A phenylalanine stands out among the charged and polar side chains on one helical face of the target, a chemotaxis protein from Rhodobacterales (possibly a single domain of it). The binder directed at this face is a nanobody of 116 residues. Every structure and every effect on binding described here is predicted by computation, not measured.

Target sequence: MTPTFQSRRTSLVPIAAALQAATVEYAESRLAFEKVSQELQAARLCQAPERVELADQSDAAVEAMEVSQERVANLMAGLQAMGGLSDFYAFVSAHNRDAT

Starting nanobody: QVQLVESGGGLVRTGGSLRLSCAASGSISGRNPMKWYRQAPGLQREWIATIGRTGFAAYASSVEGRFTGSRENEETVYLYLNNLEPEDTAVYYCEVRDRETKVDYWGQGTQVTVSS

This is the structural model for those sequences.
């Protein structure tokens, strides 16, 4: 049986939500990393004791960026394997217009 | 114990390109993220790129679109510096942190000088 147009749109909703969530996680992790990197470099210059905790926070932010971007890549690869990248872009465009 | 060695720096004209490399030796297990920093004279050391375990790369906004990082293997990463400008003049460092021991390892740095 060939899926209907409405059935294909329903199948894409969870994937679009997951991509948006991973993108937000990346952006938040990126901002956290940039802030902690400034603080860490200042702490290293002064050999302040908080440099160890700041380095841990820096590592955590890098891990979060890496995990979220890997999730984006995996979701995009899955869409490409399904032949659905152009369908996904059409869905996202329609979804963004509805959200406005 | 880990040693990092950066190489590939040099003098280049505005608009030129360089490839930096960072090679690790020693017992860092796996594909630890390797980070690139730079330090211009009189400024704080600045993060510019992270090259992750799985091909992930992130860049500071000041270099995004011009610099590209890649991982050759578990021990070696590259940073391709394209369309260089005089403000890119700095010592470029790589860094890796052993997440188990919490020890930071830094290379000696490689000088990049971009002339007008």

Residues are numbered sequentially along each chain, not by an antibody scheme. At the start, the nanobody's CDR1 and CDR3 form salt bridges with target D56, D59 and R44, CDR2 lies over target V62 to Q69, and framework W47 covers the phenylalanine, target F33. Each variant is made from and compared with the template, the best design so far, which is replaced only by a superior one.

D104Y alters a CDR3 aspartate that forms a salt bridge with target R44. The variant is level with the template by the score. The tyrosine rests against R44 while binder W106 loses its contact there, so the new packing may roughly offset what is given up.

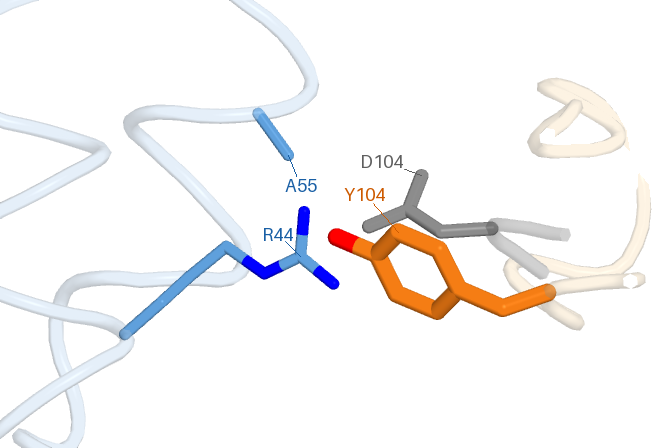
D104Y beside target R44 and A55, with the old side chain in gray, the new one in orange and target residues in blue. In every panel, a dashed line is a polar contact in that particular model; the text counts only contacts that most of the models share.

R97K replaces the CDR3 arginine that lies against target A55 and pairs with target D56 and D59. By the score, the result is far inferior. No reliable binding pose emerges. Since lysine keeps the positive charge, the arginine probably contributes through its reach or its flat, hydrogen-bonding end.

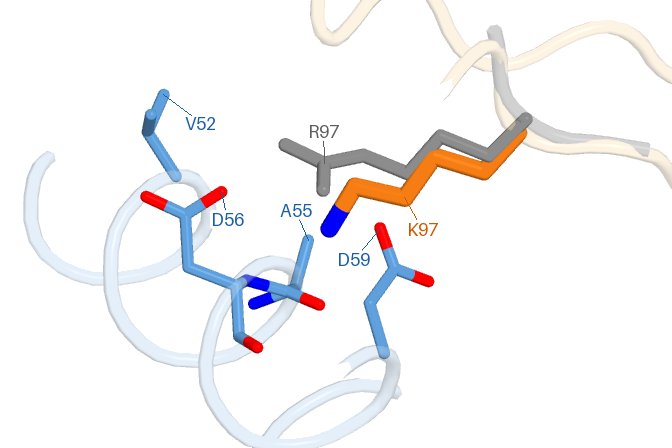
R97K, laid onto the template's pose, near target V52, A55, D56 and D59.

G52T, A58D and Y59Q come together in CDR2. Binder G52 and A58 only graze target E66 and Y26 respectively, and binder Y59 makes a backbone hydrogen bond to target R30. The score is essentially unchanged. T52 packs against E66, D58 hydrogen-bonds to Y26 and pairs with R30, and Q59 keeps the backbone bond. Further contacts appear elsewhere, but binder F56 comes away from target M65 and E66, which may cancel the gains.

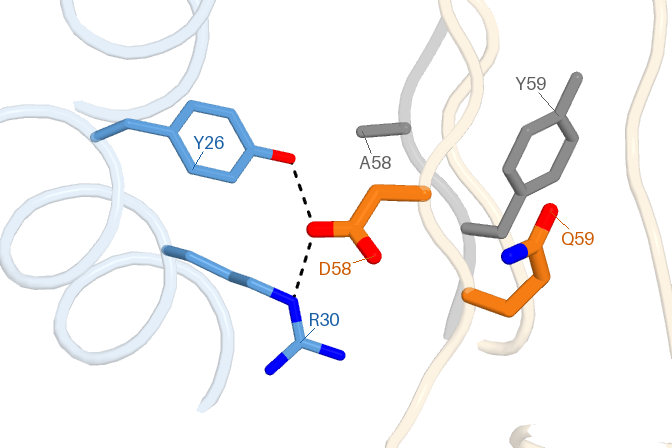
A58D and Y59Q with target Y26 and R30.

D104S puts a small, neutral side chain in place of the aspartate paired with target R44. This variant scores on a par with the template. Serine hardly reaches R44, and binder K35 adds a hydrogen bond to target S58. The salt bridge seems dispensable, perhaps because binder E95 also pairs with R44.

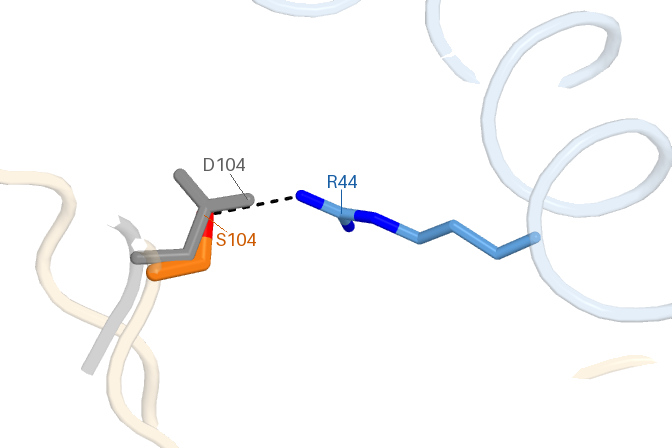
D104S next to target R44.

F56N, A58W and K102Y span CDR2 and CDR3. Binder F56 lies among target Y26, M65, E66 and Q69, A58 brushes target Y26, and K102 pairs with target D56. The combination is far inferior by the score and cannot be placed with confidence. Lost aromatic packing, crowding by tryptophan or the missing salt bridge could each be responsible.

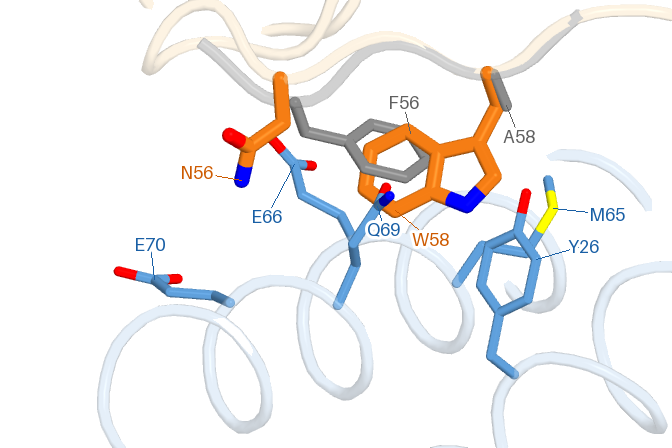
F56N and A58W, laid onto the template's pose, with target Y26, M65, E66, Q69 and E70.

P33A, A58G and R99I alter a CDR1 proline resting on target V62, the alanine near target Y26, and a CDR3 arginine that skims target D59, V62 and E63. The variant is inferior by the score. Its pose is uncertain, so no contacts explain the result, though trimming nonpolar side chains may play a part.

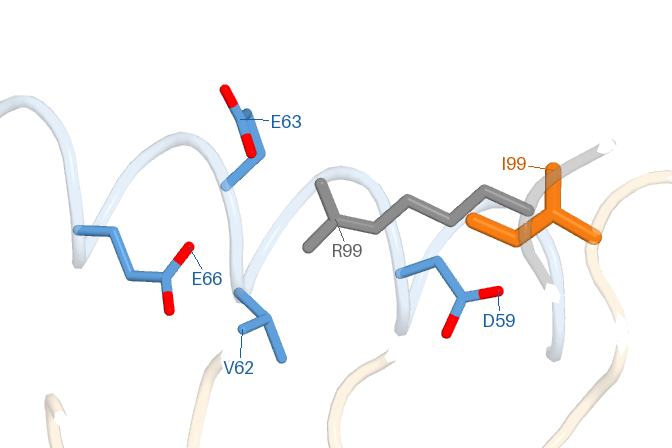
R99I near target D59, V62, E63 and E66.

E95S removes the CDR3 glutamate that forms a salt bridge with target R44. By the score, this single change is inferior, and it leaves no dependable pose. As serine is tolerated at binder position 104, E95 appears to be the more important partner for R44.

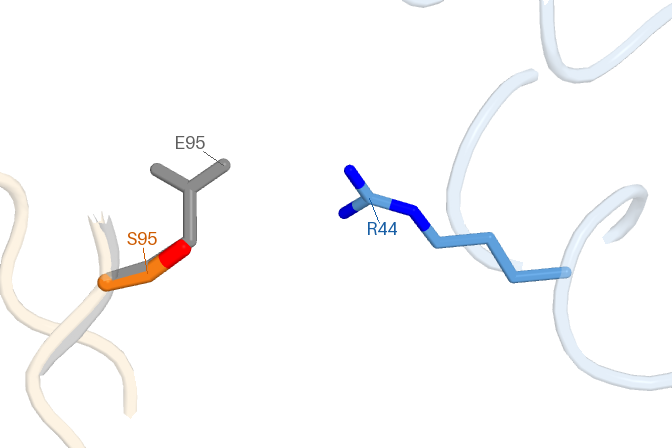
E95S, laid onto the template's pose, beside target R44.

T54D, R97H and D104G affect a CDR2 threonine just touching target E66, the arginine paired with target D56 and D59, and the aspartate paired with target R44. Together they prove inferior by the score. The binder has no settled placement. An aspartate near E66 may be repelled, and histidine may be too short to stand in for arginine.

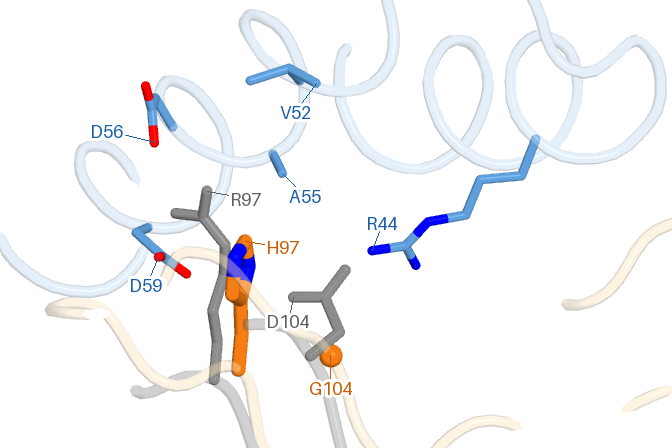
R97H and D104G with target R44, V52, A55, D56 and D59.

P33I exchanges the CDR1 proline on target V62 for a branched aliphatic residue. The variant is superior by the score and becomes the template. Isoleucine packs against target D59 as well as V62, and binder K35 gains a hydrogen bond to target S58. The broader packing apparently outweighs the loss of binder R53's salt bridge to target E66 and of binder W106's contact with target R44.

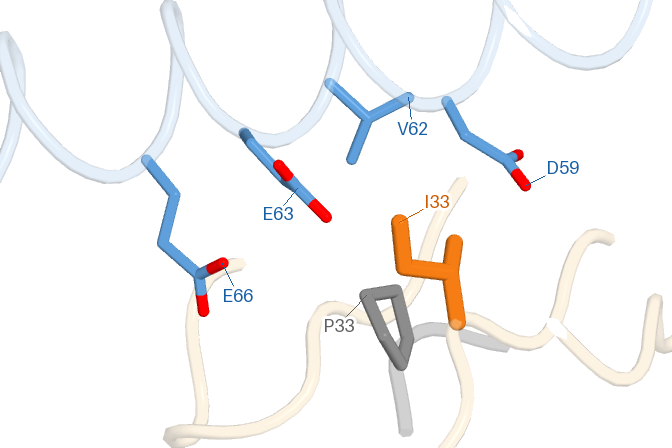
P33I with target D59, V62, E63 and E66.

R53N, T54P and R97K are applied to this template. Here binder R53 pairs with target E63, R53 and T54 both hydrogen-bond to target E66, and R97 reaches the backbone of target V52 alongside its earlier partners. The score marks the variant as far inferior, and no trustworthy pose is found. R97K, harmful alone in the starting design, could suffice, although proline also removes a backbone hydrogen-bond donor near E66.

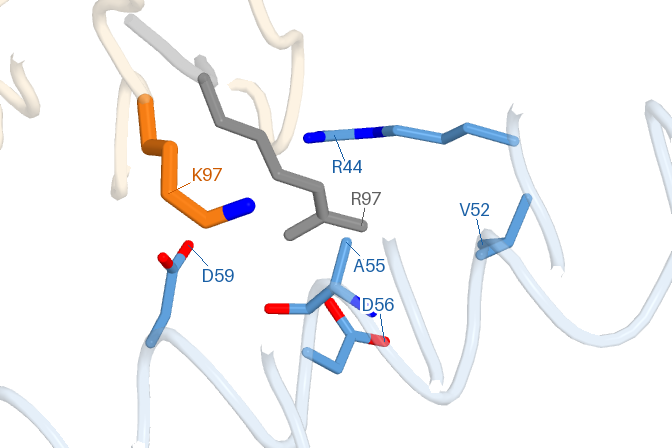
R97K, laid onto the template's pose, with target R44, V52, A55, D56 and D59.

G52K, R53N and E95L replace the glycine near target E66, the arginine engaging target E63 and E66, and the glutamate paired with target R44. This set is far inferior by the score. The nanobody adopts a different pose, in which K52 pairs with E63 and neither N53 nor L95 holds a steady contact. Removing charged anchors from separate loops plausibly lets it shift.

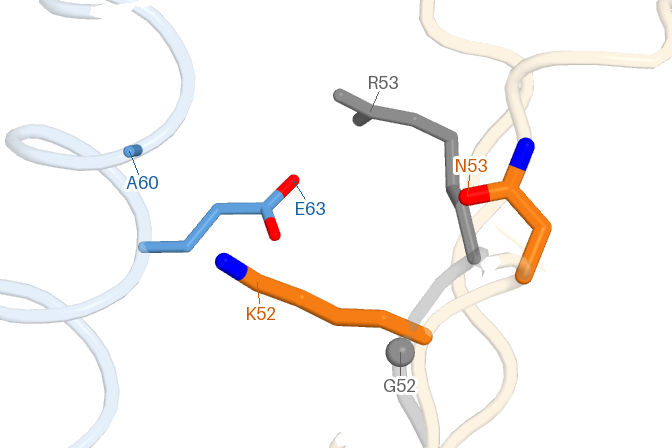
R53N and G52K near target A60 and E63, with the old binder laid onto the new pose.

K35L takes out the CDR1 lysine that hydrogen-bonds to target S58 and pairs with target D59. The result is inferior by the score. Leucine finds target F33, but binder R97 loses its contacts with target A55 and D56 as it picks up S58, and binder R53 loses its salt bridge to target E63. The lysine likely helps align the binder on the acidic patch.

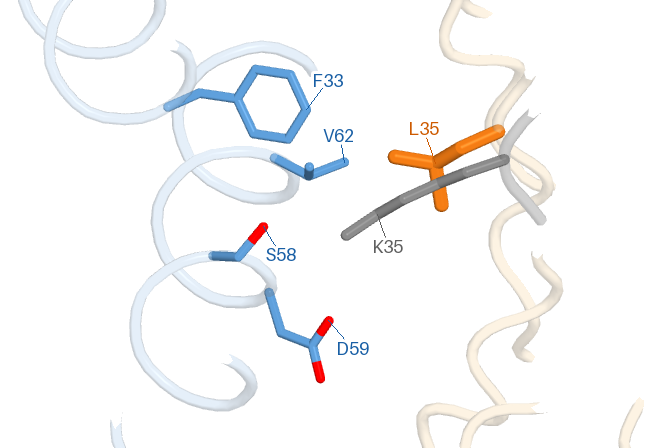
K35L among target F33, S58, D59 and V62.

T50Y and R97I change a CDR2 threonine lying on target V62 and the arginine that contacts target V52, A55, D56 and D59. By the score the pair is far inferior, with no convincing pose. Tyrosine may be too bulky beside V62, and the isoleucine side chain cannot hydrogen-bond to the aspartates, but the effects cannot be separated.

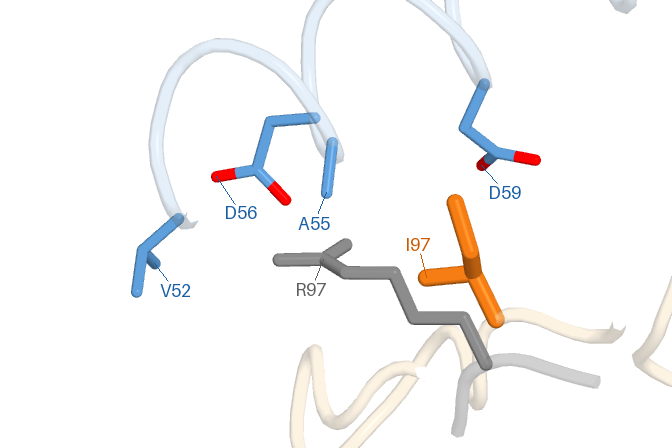
R97I with target V52, A55, D56 and D59.

I33L moves the branch point of the side chain covering target D59 and V62. The score stays about where it was. Leucine covers the same residues, which probably explains the tie, even though some polar contacts elsewhere lapse, including binder R97's salt bridge to D59.

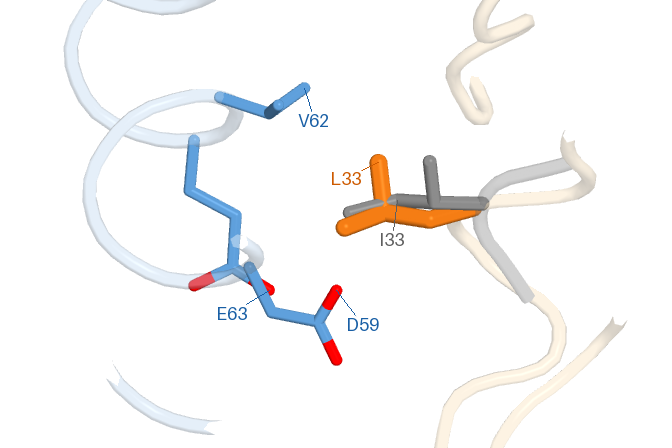
I33L beside target D59, V62 and E63.

I33P, G52A and D104S restore proline in place of the isoleucine on target D59 and V62, add a methyl group near target E66, and remove an acid paired with target R44. The variant is far inferior by the score, and its placement is unresolved. Undoing P33I presumably accounts for some of this. D104S was neutral alone, and the share of G52A is unknown.

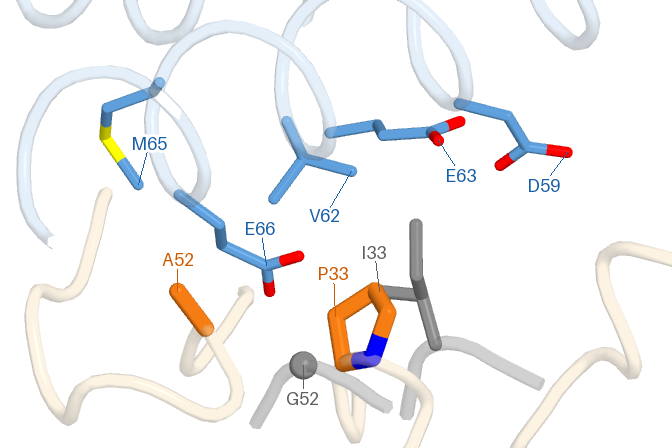
I33P and G52A with target D59, V62, E63, M65 and E66.

A58I and R97W replace the CDR2 alanine that grazes target Y26 and R30 and the CDR3 arginine spanning target V52, A55, D56 and D59. This variant is far superior by the score, and both changes pass into the template. I58 packs against target F33 and M65, while W97 lies on V52 and A55 and hydrogen-bonds to D56. Binder W106 also regains target R44.

Isoleucine seems to fill a nonpolar patch that alanine cannot reach. Tryptophan, like arginine, offers an extended, flat group with a hydrogen-bond donor, which suggests that shape matters more than charge at position 97. Neither change is tested alone, so the credit belongs to the pair.

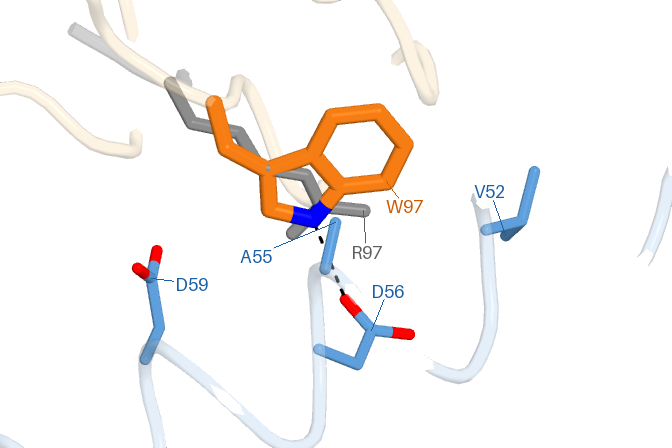
R97W with target V52, A55, D56 and D59.

I33V shortens the CDR1 isoleucine, which now touches target D59, V62 and E63. Variant and template are comparable by the score. Valine keeps those contacts, so the extra carbon of isoleucine appears unnecessary.

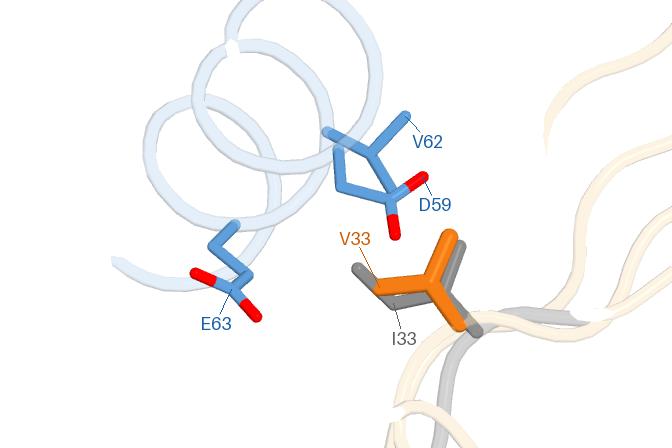
I33V beside target D59, V62 and E63.

I33V, T50P and A57T combine the same shortening with changes to the CDR2 threonine on target V62 and to an alanine with no lasting target contact. By the score the combination is superior, and it becomes the template. P50 touches target F33 as well as V62, V33 stays on target D59 and V62, and T57 makes no steady contact. In the framework, binder Q44 now packs against target Q41 and L45, and W47 against target S37. Added cover for F33 from proline is a plausible cause, though T50P is not isolated.

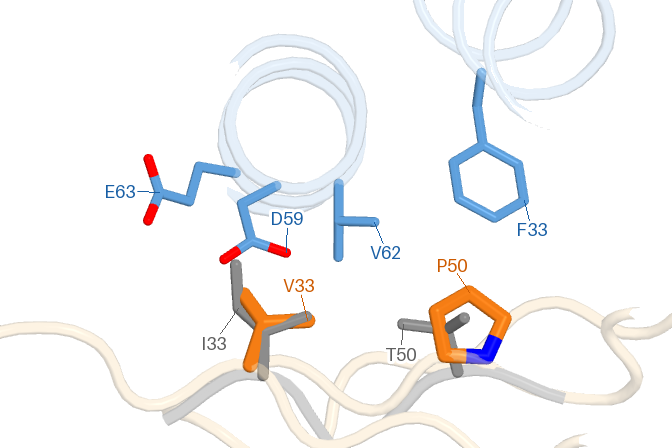
I33V and T50P with target F33, D59, V62 and E63.

T54I and F56W alter the CDR2 threonine hydrogen-bonded to target E66 and the phenylalanine set among target Y26, V62, M65, E66 and Q69. The score shows no real difference, so the template stands. I54 keeps the backbone bond to E66 but loses the side-chain one. W56 gives up Y26, V62 and M65 for target E70 and A73, in what looks like an even trade.

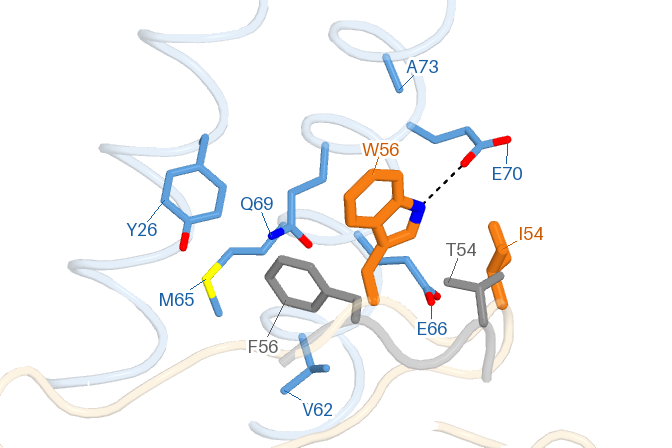
F56W and T54I with target Y26, V62, M65, E66, Q69, E70 and A73.

The best design overall carries P33V, T50P, A57T, A58I and R97W. It is far superior to the starting nanobody by the score, and its interface is predicted with confidence.

Final sequence: QVQLVESGGGLVRTGGSLRLSCAASGSISGRNVMKWYRQAPGLQREWIAPIGRTGFTIYASSVEGRFTGSRENEETVYLYLNNLEPEDTAVYYCEVWDRETKVDYWGQGTQVTVSS

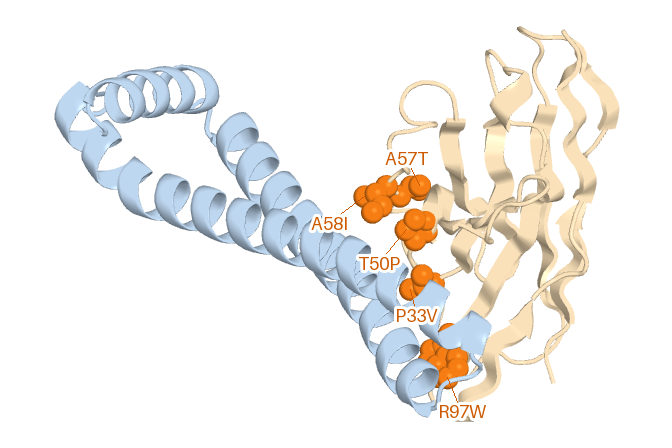
The whole final complex, with the target in pale blue, the binder in pale orange and the side chains that differ from the start as orange spheres.

The predictions favor a binder that covers the nonpolar patch of target F33, V62 and M65 while keeping selected polar partners around it. That means a branched aliphatic residue at binder position 33, where valine, isoleucine and leucine all serve, together with P50 and I58 beside the aromatic W47 and F56. At position 97 they favor a large, flat hydrogen-bond donor that can lie on target V52 and A55 and reach target D56, with tryptophan doing best in the company of I58. The charges most clearly worth keeping are binder K35, opposite target D59, and binder E95, opposite target R44. CDR2 also holds target E66 and R30 through backbone hydrogen bonds, whereas binder position 104 tolerates both serine and tyrosine.

For predicted binding, the changes to avoid are K35L, E95S and R97K, each harmful alone. Histidine or isoleucine at 97, asparagine at 53 or 56, tyrosine at 50 and proline at 54 are suspect, but appear only in combinations. Added polar contacts bring no assured gain on this charged surface, and the variants the predictions prefer all extend nonpolar packing.